Mutating a minibinder against diaminopimelate dehydrogenase

The target was diaminopimelate dehydrogenase from Marinobacter.

Target sequence: MTDQIRVAIAGYGNLGRGVEASLAQNPDMELICVFSRRDSASVTLLDRKVPVYAMADVEQYQDEVDVMILCGGSKADLPEQGPYLTQFFNTVDSFDTHAKVNEHFAALNDAAQKSGNIALLAAGWDPGLASLNRLFGETILPESNTDTDTQNKQIIECSLALGSNFEFTARVLVAYARAVFRLARSGEIGAKTVFDVAPGLLSPKSPSQLRKELL

Starting minibinder: DDYVPKEVRLSEPDDDPPLFRALASRARLLARILNLVVGETLEVTWIVRRGGRTQTYVFVYERRAEQ

The two are predicted to dock like this:
Amino acid sequence: MTDQIRVAIAGYGNLGRGVEASLAQNPDMELICVFSRRDSASVTLLDRKVPVYAMADVEQYQDEVDVMILCGGSKADLPEQGPYLTQFFNTVDSFDTHAKVNEHFAALNDAAQKSGNIALLAAGWDPGLASLNRLFGETILPESNTDTDTQNKQIIECSLALGSNFEFTARVLVAYARAVFRLARSGEIGAKTVFDVAPGLLSPKSPSQLRKELL
Amino acid sequence: DDYVPKEVRLSEPDDDPPLFRALASRARLLARILNLVVGETLEVTWIVRRGGRTQTYVFVYERRAEQ
Repeated sequence: MTDQIRVAIAGYGNLGRGVEASLAQNPDMELICVFSRRDSASVTLLDRKVPVYAMADVEQYQDEVDVMILCGGSKADLPEQGPYLTQFFNTVDSFDTHAKVNEHFAALNDAAQKSGNIALLAAGWDPGLASLNRLFGETILPESNTDTDTQNKQIIECSLALGSNFEFTARVLVAYARAVFRLARSGEIGAKTVFDVAPGLLSPKSPSQLRKELL
Repeated sequence: DDYVPKEVRLSEPDDDPPLFRALASRARLLARILNLVVGETLEVTWIVRRGGRTQTYVFVYERRAEQ
């Protein structure tokens, strides 16, 4: 058996293309296939050797895919696709409709608990990695959480500059797909967010390497 | 895949070494999570506002082709 994490993509727009490109930069991960509601002949991947299958056929591939990355729209697709796909796969999405995040969490958790899978939601840049940085700032400077005037408020803000927003979100999704795989192997199930994931799980490096290189 | 800061810019001299180290450590982690392609750079900017003061900490990481 290979050591590679077997990944599939659901939906092939700008975000799906970004995820494909990011997976190619991660030797511990392999893109197995892409699922689309469009005719497979109309979908052209960067790597033409990777098959495109109909979304309706996802169930046939349960044993071939370790983690499904959901690249559909947060309003139009993910509320239905998330709970549906989580019945068959561990999933990760970058759901970004803040007003509906608790509803999305509850639906994913119900499906994930019943299927014995993990559904990791809102794992993009913002919400996602940026949410962690805001939490980090609050814990380092607790005075920033008081309802005093602005002179007494302490704030830490983080800004990142890299390529396009889709490249950003895609790289975060791929890192969290690795974390989902590792959590699933440890016996975790249910809906999760970035707040439930130890940061070491995002890196392909061993715990020993992380201690030597980052501490 | 060691990420070494190419550049560190501070808007003021470092007067809070524990905070500087925490921000640097977090920036390095972000660079690794994003898994830069060789030749890419990541600029992480922390803006810290406290006591009427604004301090900016900029960490620039670059994925290098060889050591």

Every structure and binding outcome here came from computation rather than experiment.

Round 1. The binder loop mutation V37R was made in the starting design, which had no reliable docked position to show what V37 touched. The variant was predicted to bind better and was kept. R37 rested against target Q25, perhaps helped by its longer reach, although it also sat near the like charge of target R171.

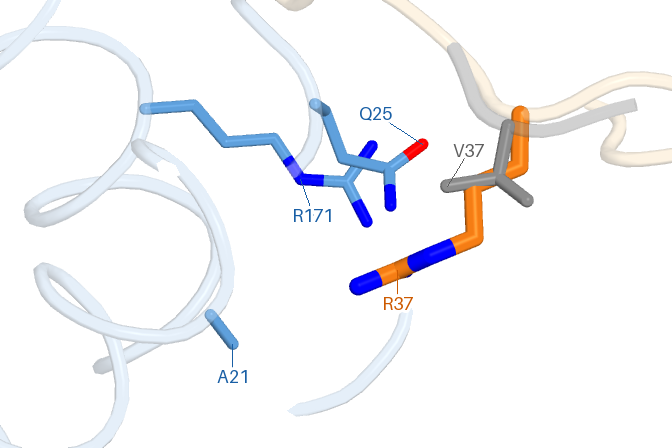
V37R near target A21, Q25 and R171, with the old side chain gray, the new one orange and target residues blue. Here and below, any dashes link polar atoms that lie close in one sampled model; the text follows the consensus of the predictions, so the two can differ.

Round 2. R37S, E40F and R50I came together. R37 had touched target Q25, E40 had formed a salt bridge with target R171, and R50 had lain against target Q154. Predicted affinity fell sharply, and the mutations were dropped. The binder could no longer be placed reliably. Losing the salt bridge may have contributed, but the three effects could not be separated.

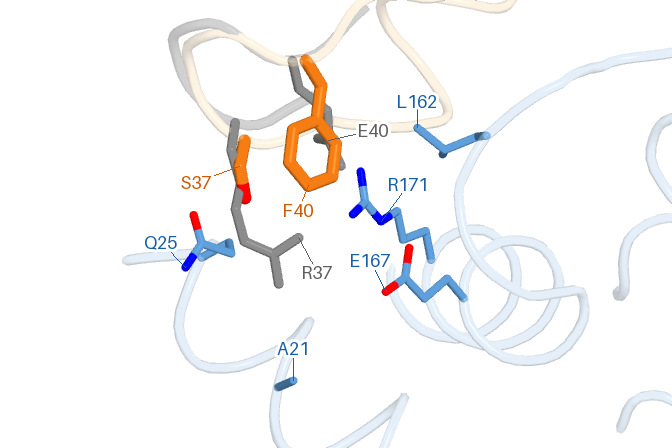
E40F and R37S laid onto the earlier design's pose, near target Q25, E167 and R171.

Round 3. P5L in the binder's first strand and L29F in its helix replaced residues with no consistent target contact. The predicted effect was stronger binding, and both were kept. L5 still had no regular partner, while F29 met target P199. Binder L30 also gained contact with target N133, and binder I33 lost target L129. The larger ring plausibly bridged a gap, though it was not tested alone.

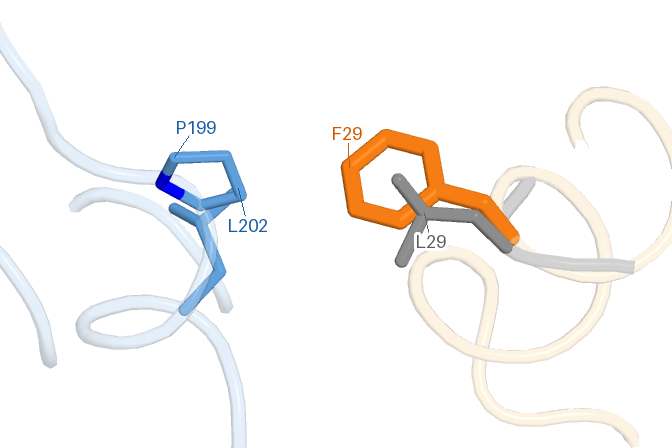
L29F beside target P199 and L202.

Round 4. R26Q and L30N changed the helix. R26 had hydrogen-bonded to target N133 and touched target F136, while L30 had leaned on target L129 and N133. In the model, this variant was a better binder than the best design so far, and replaced it. Q26 preserved both contacts, and N30 stayed against L129 while hydrogen-bonding to N133. Binder L34 and L36 also picked up contacts with target leucines. A second polar partner may have suited N133's amide.

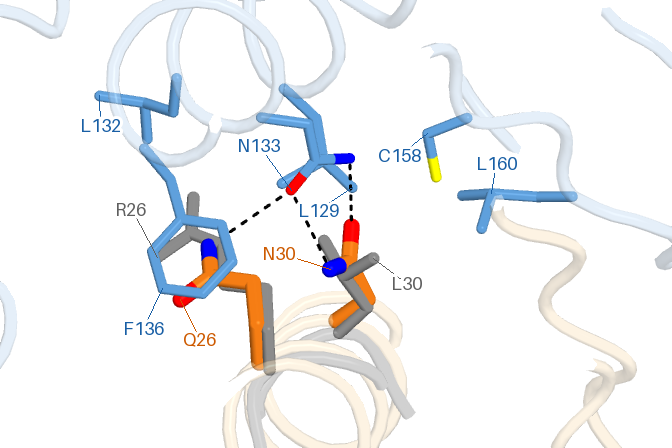
L30N and R26Q with target L129, N133 and F136.

Round 5. S25A and R28L changed helix residues with no lasting target contact, and V44I changed a second-strand residue that touched target L160. The computed interface was better than that of the best design so far, so all three were carried forward. I44 only grazed target I156, E157 and C158, and the binder lost contacts with target L162 and L214. The contacts did not explain the gain, though alanine may have steadied the helix.

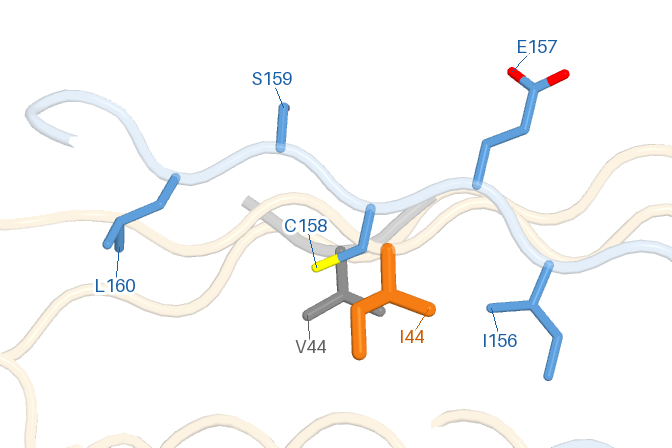
V44I alongside target residues I156 through L160.

Round 6. N35L was paired with I47K. Loop residue N35 had brushed target Q25, N26 and R171, while I47 had packed against target I155 and paired with its backbone. Binding was predicted to be worse, and neither was kept. L35 touched Q25 and made a backbone hydrogen bond to R171. K47 paired with the backbone of target I156 and E157 and formed a salt bridge with the latter. These gains may not have repaid the lost grip on I155.

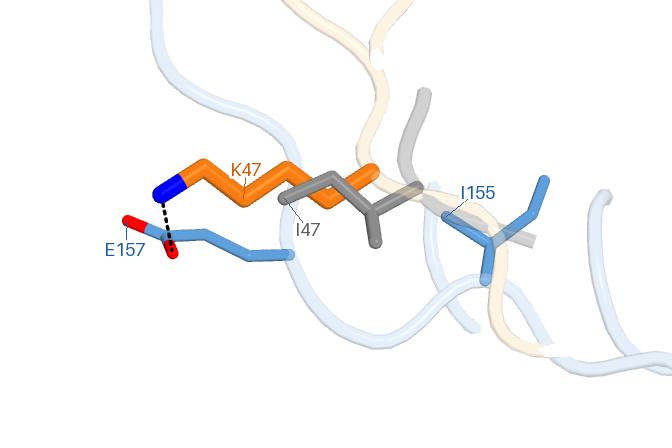
I47K with target I155 and E157.

Round 7. N30L alone restored the original leucine, replacing the asparagine that touched target L129 and hydrogen-bonded to target N133. Modelled affinity dropped steeply, so N30 stayed. Leucine touched both residues but could not make the hydrogen bond, a likely cause of the loss. New backbone bonds joined binder E43, T45 and I47 to target A161, S159 and E157, respectively, suggesting that the paired strands had slipped by two residues.

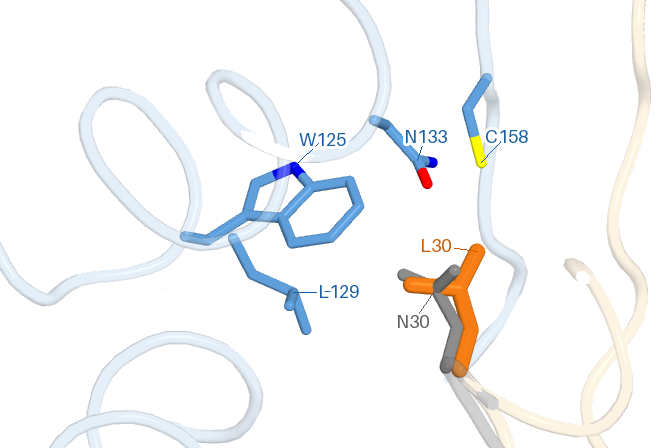
N30L among target W125, L129, N133 and C158.

Round 8. V48W and R50T altered the second strand, where V48 had rested on target L141 and R50 had skimmed target L141, P142 and N152. The expected effect was weaker binding, and the pair was discarded. W48 touched target L141 and Q154, while T50 just reached target E143. The contacts offered no clear explanation, although tryptophan may have been too bulky.

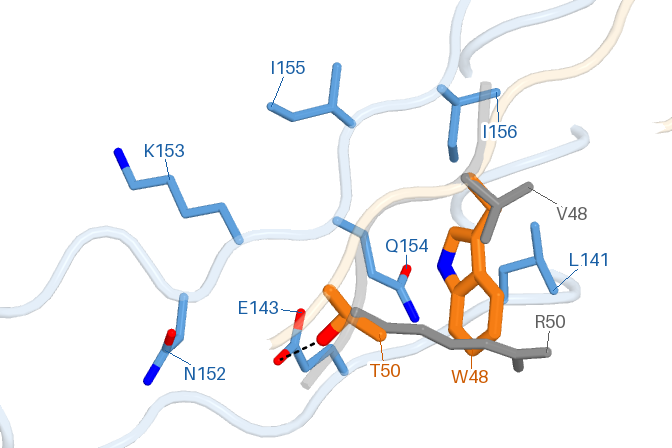
V48W and R50T near target L141, E143, N152 and Q154.

Round 9. N30L was combined with L34Y and E43H. N30 had hydrogen-bonded to target N133, L34 had packed against target F168 and R171, and E43 had paired with the backbone of target S159. The variant was predicted to be a far worse binder and was set aside. No dependable docked structure emerged. N30L had been damaging alone, so the other two could not be judged.

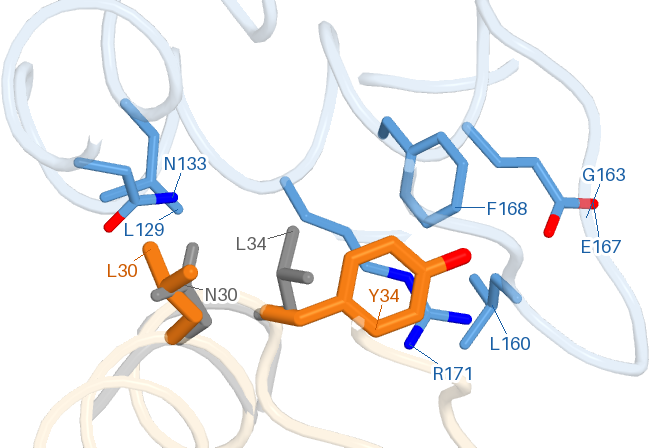
L34Y and N30L laid onto the earlier design's pose, near target L129, N133, F168 and R171.

Round 10. N30L came with L34F, changing the helix residues that met target L129 and N133, and target F168 and R171, respectively. The computed interface was much poorer than that of the best design so far, which stood. With the binder's position uncertain, new contacts could not be read. Phenylalanine evidently did not make up for losing N30.

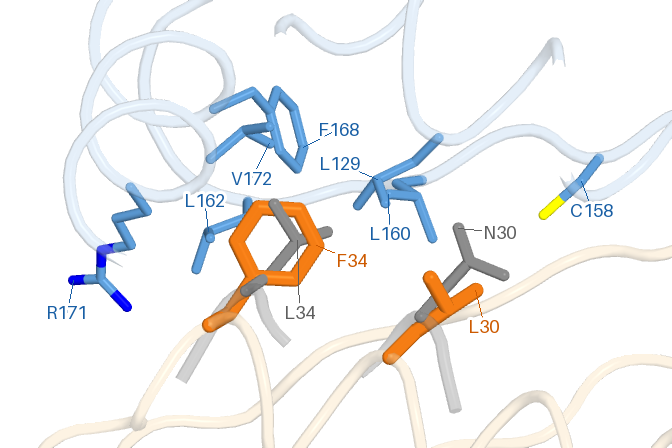
L34F and N30L with target L129, F168 and R171.

Round 11. N30S shortened the binder's partner for target L129 and N133, while W46L replaced a tryptophan spanning target N133, F136 and I156. Predicted binding was judged worse, and both were dropped. S30 kept the hydrogen bond but lost L129, and L46 touched only I156. Binder Q26 gained hydrogen bonds, while binder R32 approached the like charge of target K205. The smaller side chains probably covered too little surface.

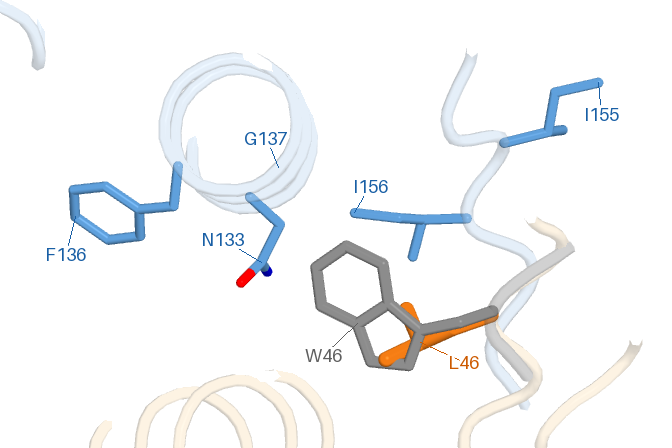
W46L beside target N133, F136 and I156.

Round 12. E40M replaced only the glutamate that formed a salt bridge with target R171. Computed affinity fell a long way, and E40 was retained. Methionine settled against target L162 instead. That hydrophobic contact was apparently a poor substitute for the charge pair, which may also have offset repulsion between binder R37 and target R171.

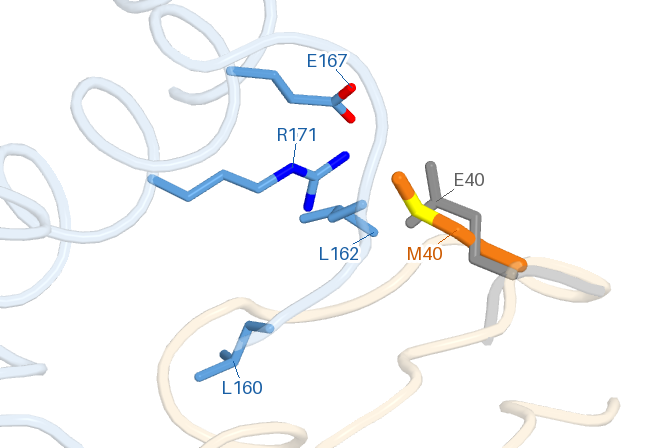
E40M with target L160, L162, E167 and R171.

Round 13. V38I enlarged a loop residue that had no persistent target contact. The predicted effect was neither stronger nor weaker binding, so V38 stayed. Isoleucine found no steady partner either, which probably explained why the extra carbon mattered so little.

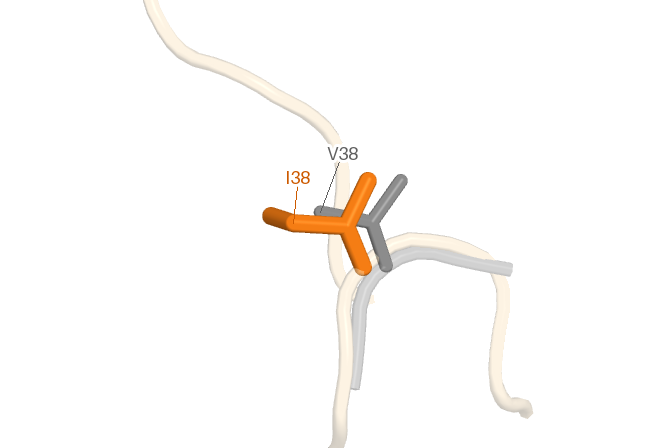
V38I, with no target residue close enough to draw.

Round 14. Q26F and N30L replaced two helix residues that each hydrogen-bonded to target N133. The variant was modelled as a much worse binder and was not kept. F26 packed against target L132, N133 and F136, L30 touched target L129 and N133, and the shifted strand pairing of round 7 returned. Surrounding N133 with hydrocarbon likely left its amide short of partners.

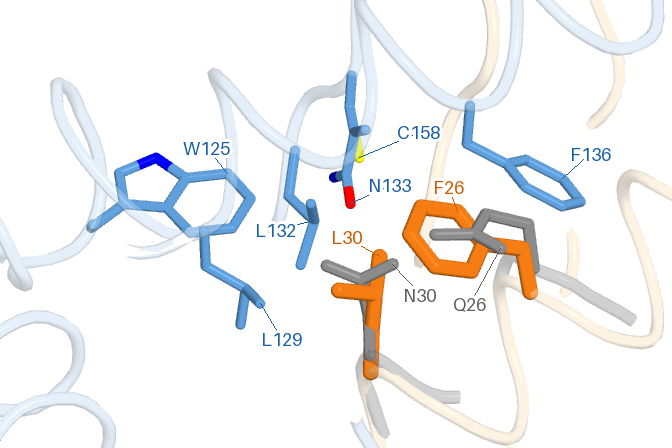
N30L and Q26F with target L129, L132, N133 and F136.

Round 15. I33G and L36E were made together. I33 had nestled against target L129 and L202, and L36 had lightly touched target L160 and R171. The predicted interface was far worse, and both were rejected. The model found no convincing placement for the binder. Glycine may have removed packing and loosened the helix, but the added charge could also have contributed.

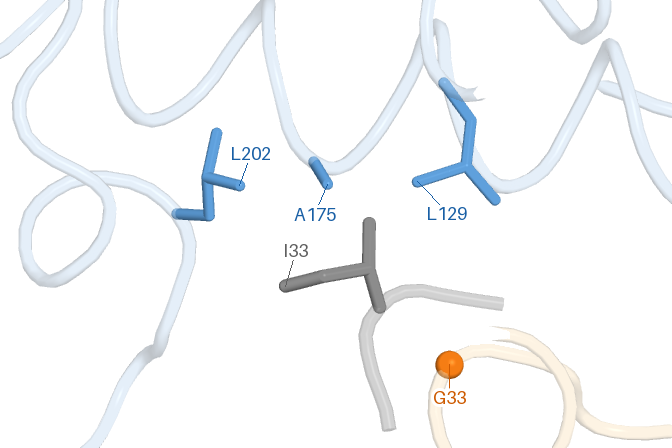
I33G near target L129, A175 and L202.

Round 16. N30F and N35L replaced two asparagines, one bonded to target N133 and the other grazing target Q25, N26 and R171. Against the best design so far, predicted binding was far worse, and the variant was dropped. It had no trustworthy bound structure. Like leucine, phenylalanine at position 30 could not supply the hydrogen bond, a plausible part of the cost.

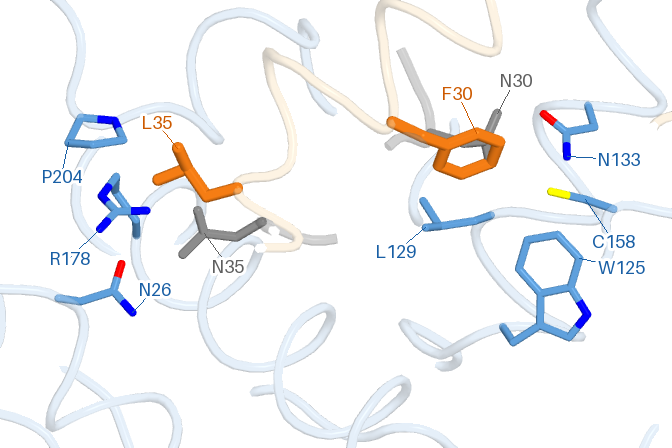
N30F and N35L with target N26, L129 and N133.

Round 17. N35D and E40D put aspartate in place of the loosely contacting N35 and of E40, the salt-bridge partner of target R171. Predicted affinity fell heavily, and neither was kept. D35 hydrogen-bonded to target Q25 and N26, but D40 had no stable contact, binder L34 lost its packing against R171, and the strand pairing shifted again. Aspartate probably had the charge for R171 but not the reach.

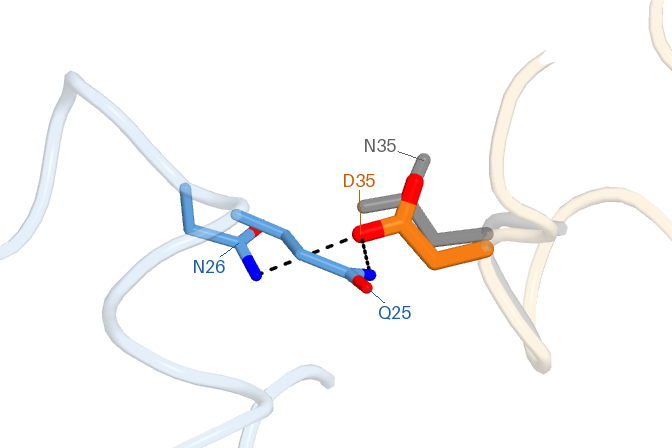
N35D beside target Q25 and N26.

The best design overall came from round 5. It carried P5L, S25A, R26Q, R28L, L29F, L30N, V37R and V44I, had a confidently modelled interface, and was predicted to bind far better than the start.

Final sequence: DDYVLKEVRLSEPDDDPPLFRALAAQALFNARILNLRVGETLEITWIVRRGGRTQTYVFVYERRAEQ

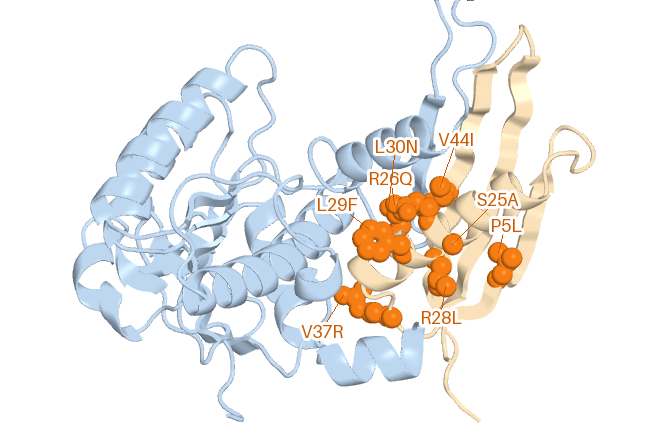
The final complex, with the target pale blue, the binder pale orange and side chains that differ from the start as orange spheres.

The predictions favored a binder helix with polar amides at Q26 and N30 for target N133, and hydrophobic F29, I33 and L34 covering target L129, F168, P199 and L202. Beside it, binder T41, E43, T45 and I47 paired by their backbones with the target strand from A161 to I155. The favored design also offered a broad aromatic W46 to target F136 and I156, modest hydrophobic L19 and V48 to target L141, a long R37 to target Q25, and a full-length acidic E40 to target R171.

The clearest things to avoid were hydrophobic replacements for N30 or E40. Shrinking I33, E40 or W46, charging I47 and enlarging V48 were also disfavored, though only tested alongside other mutations. In these models, extra contacts elsewhere did not compensate for losing the polar bonds to target N133 and R171.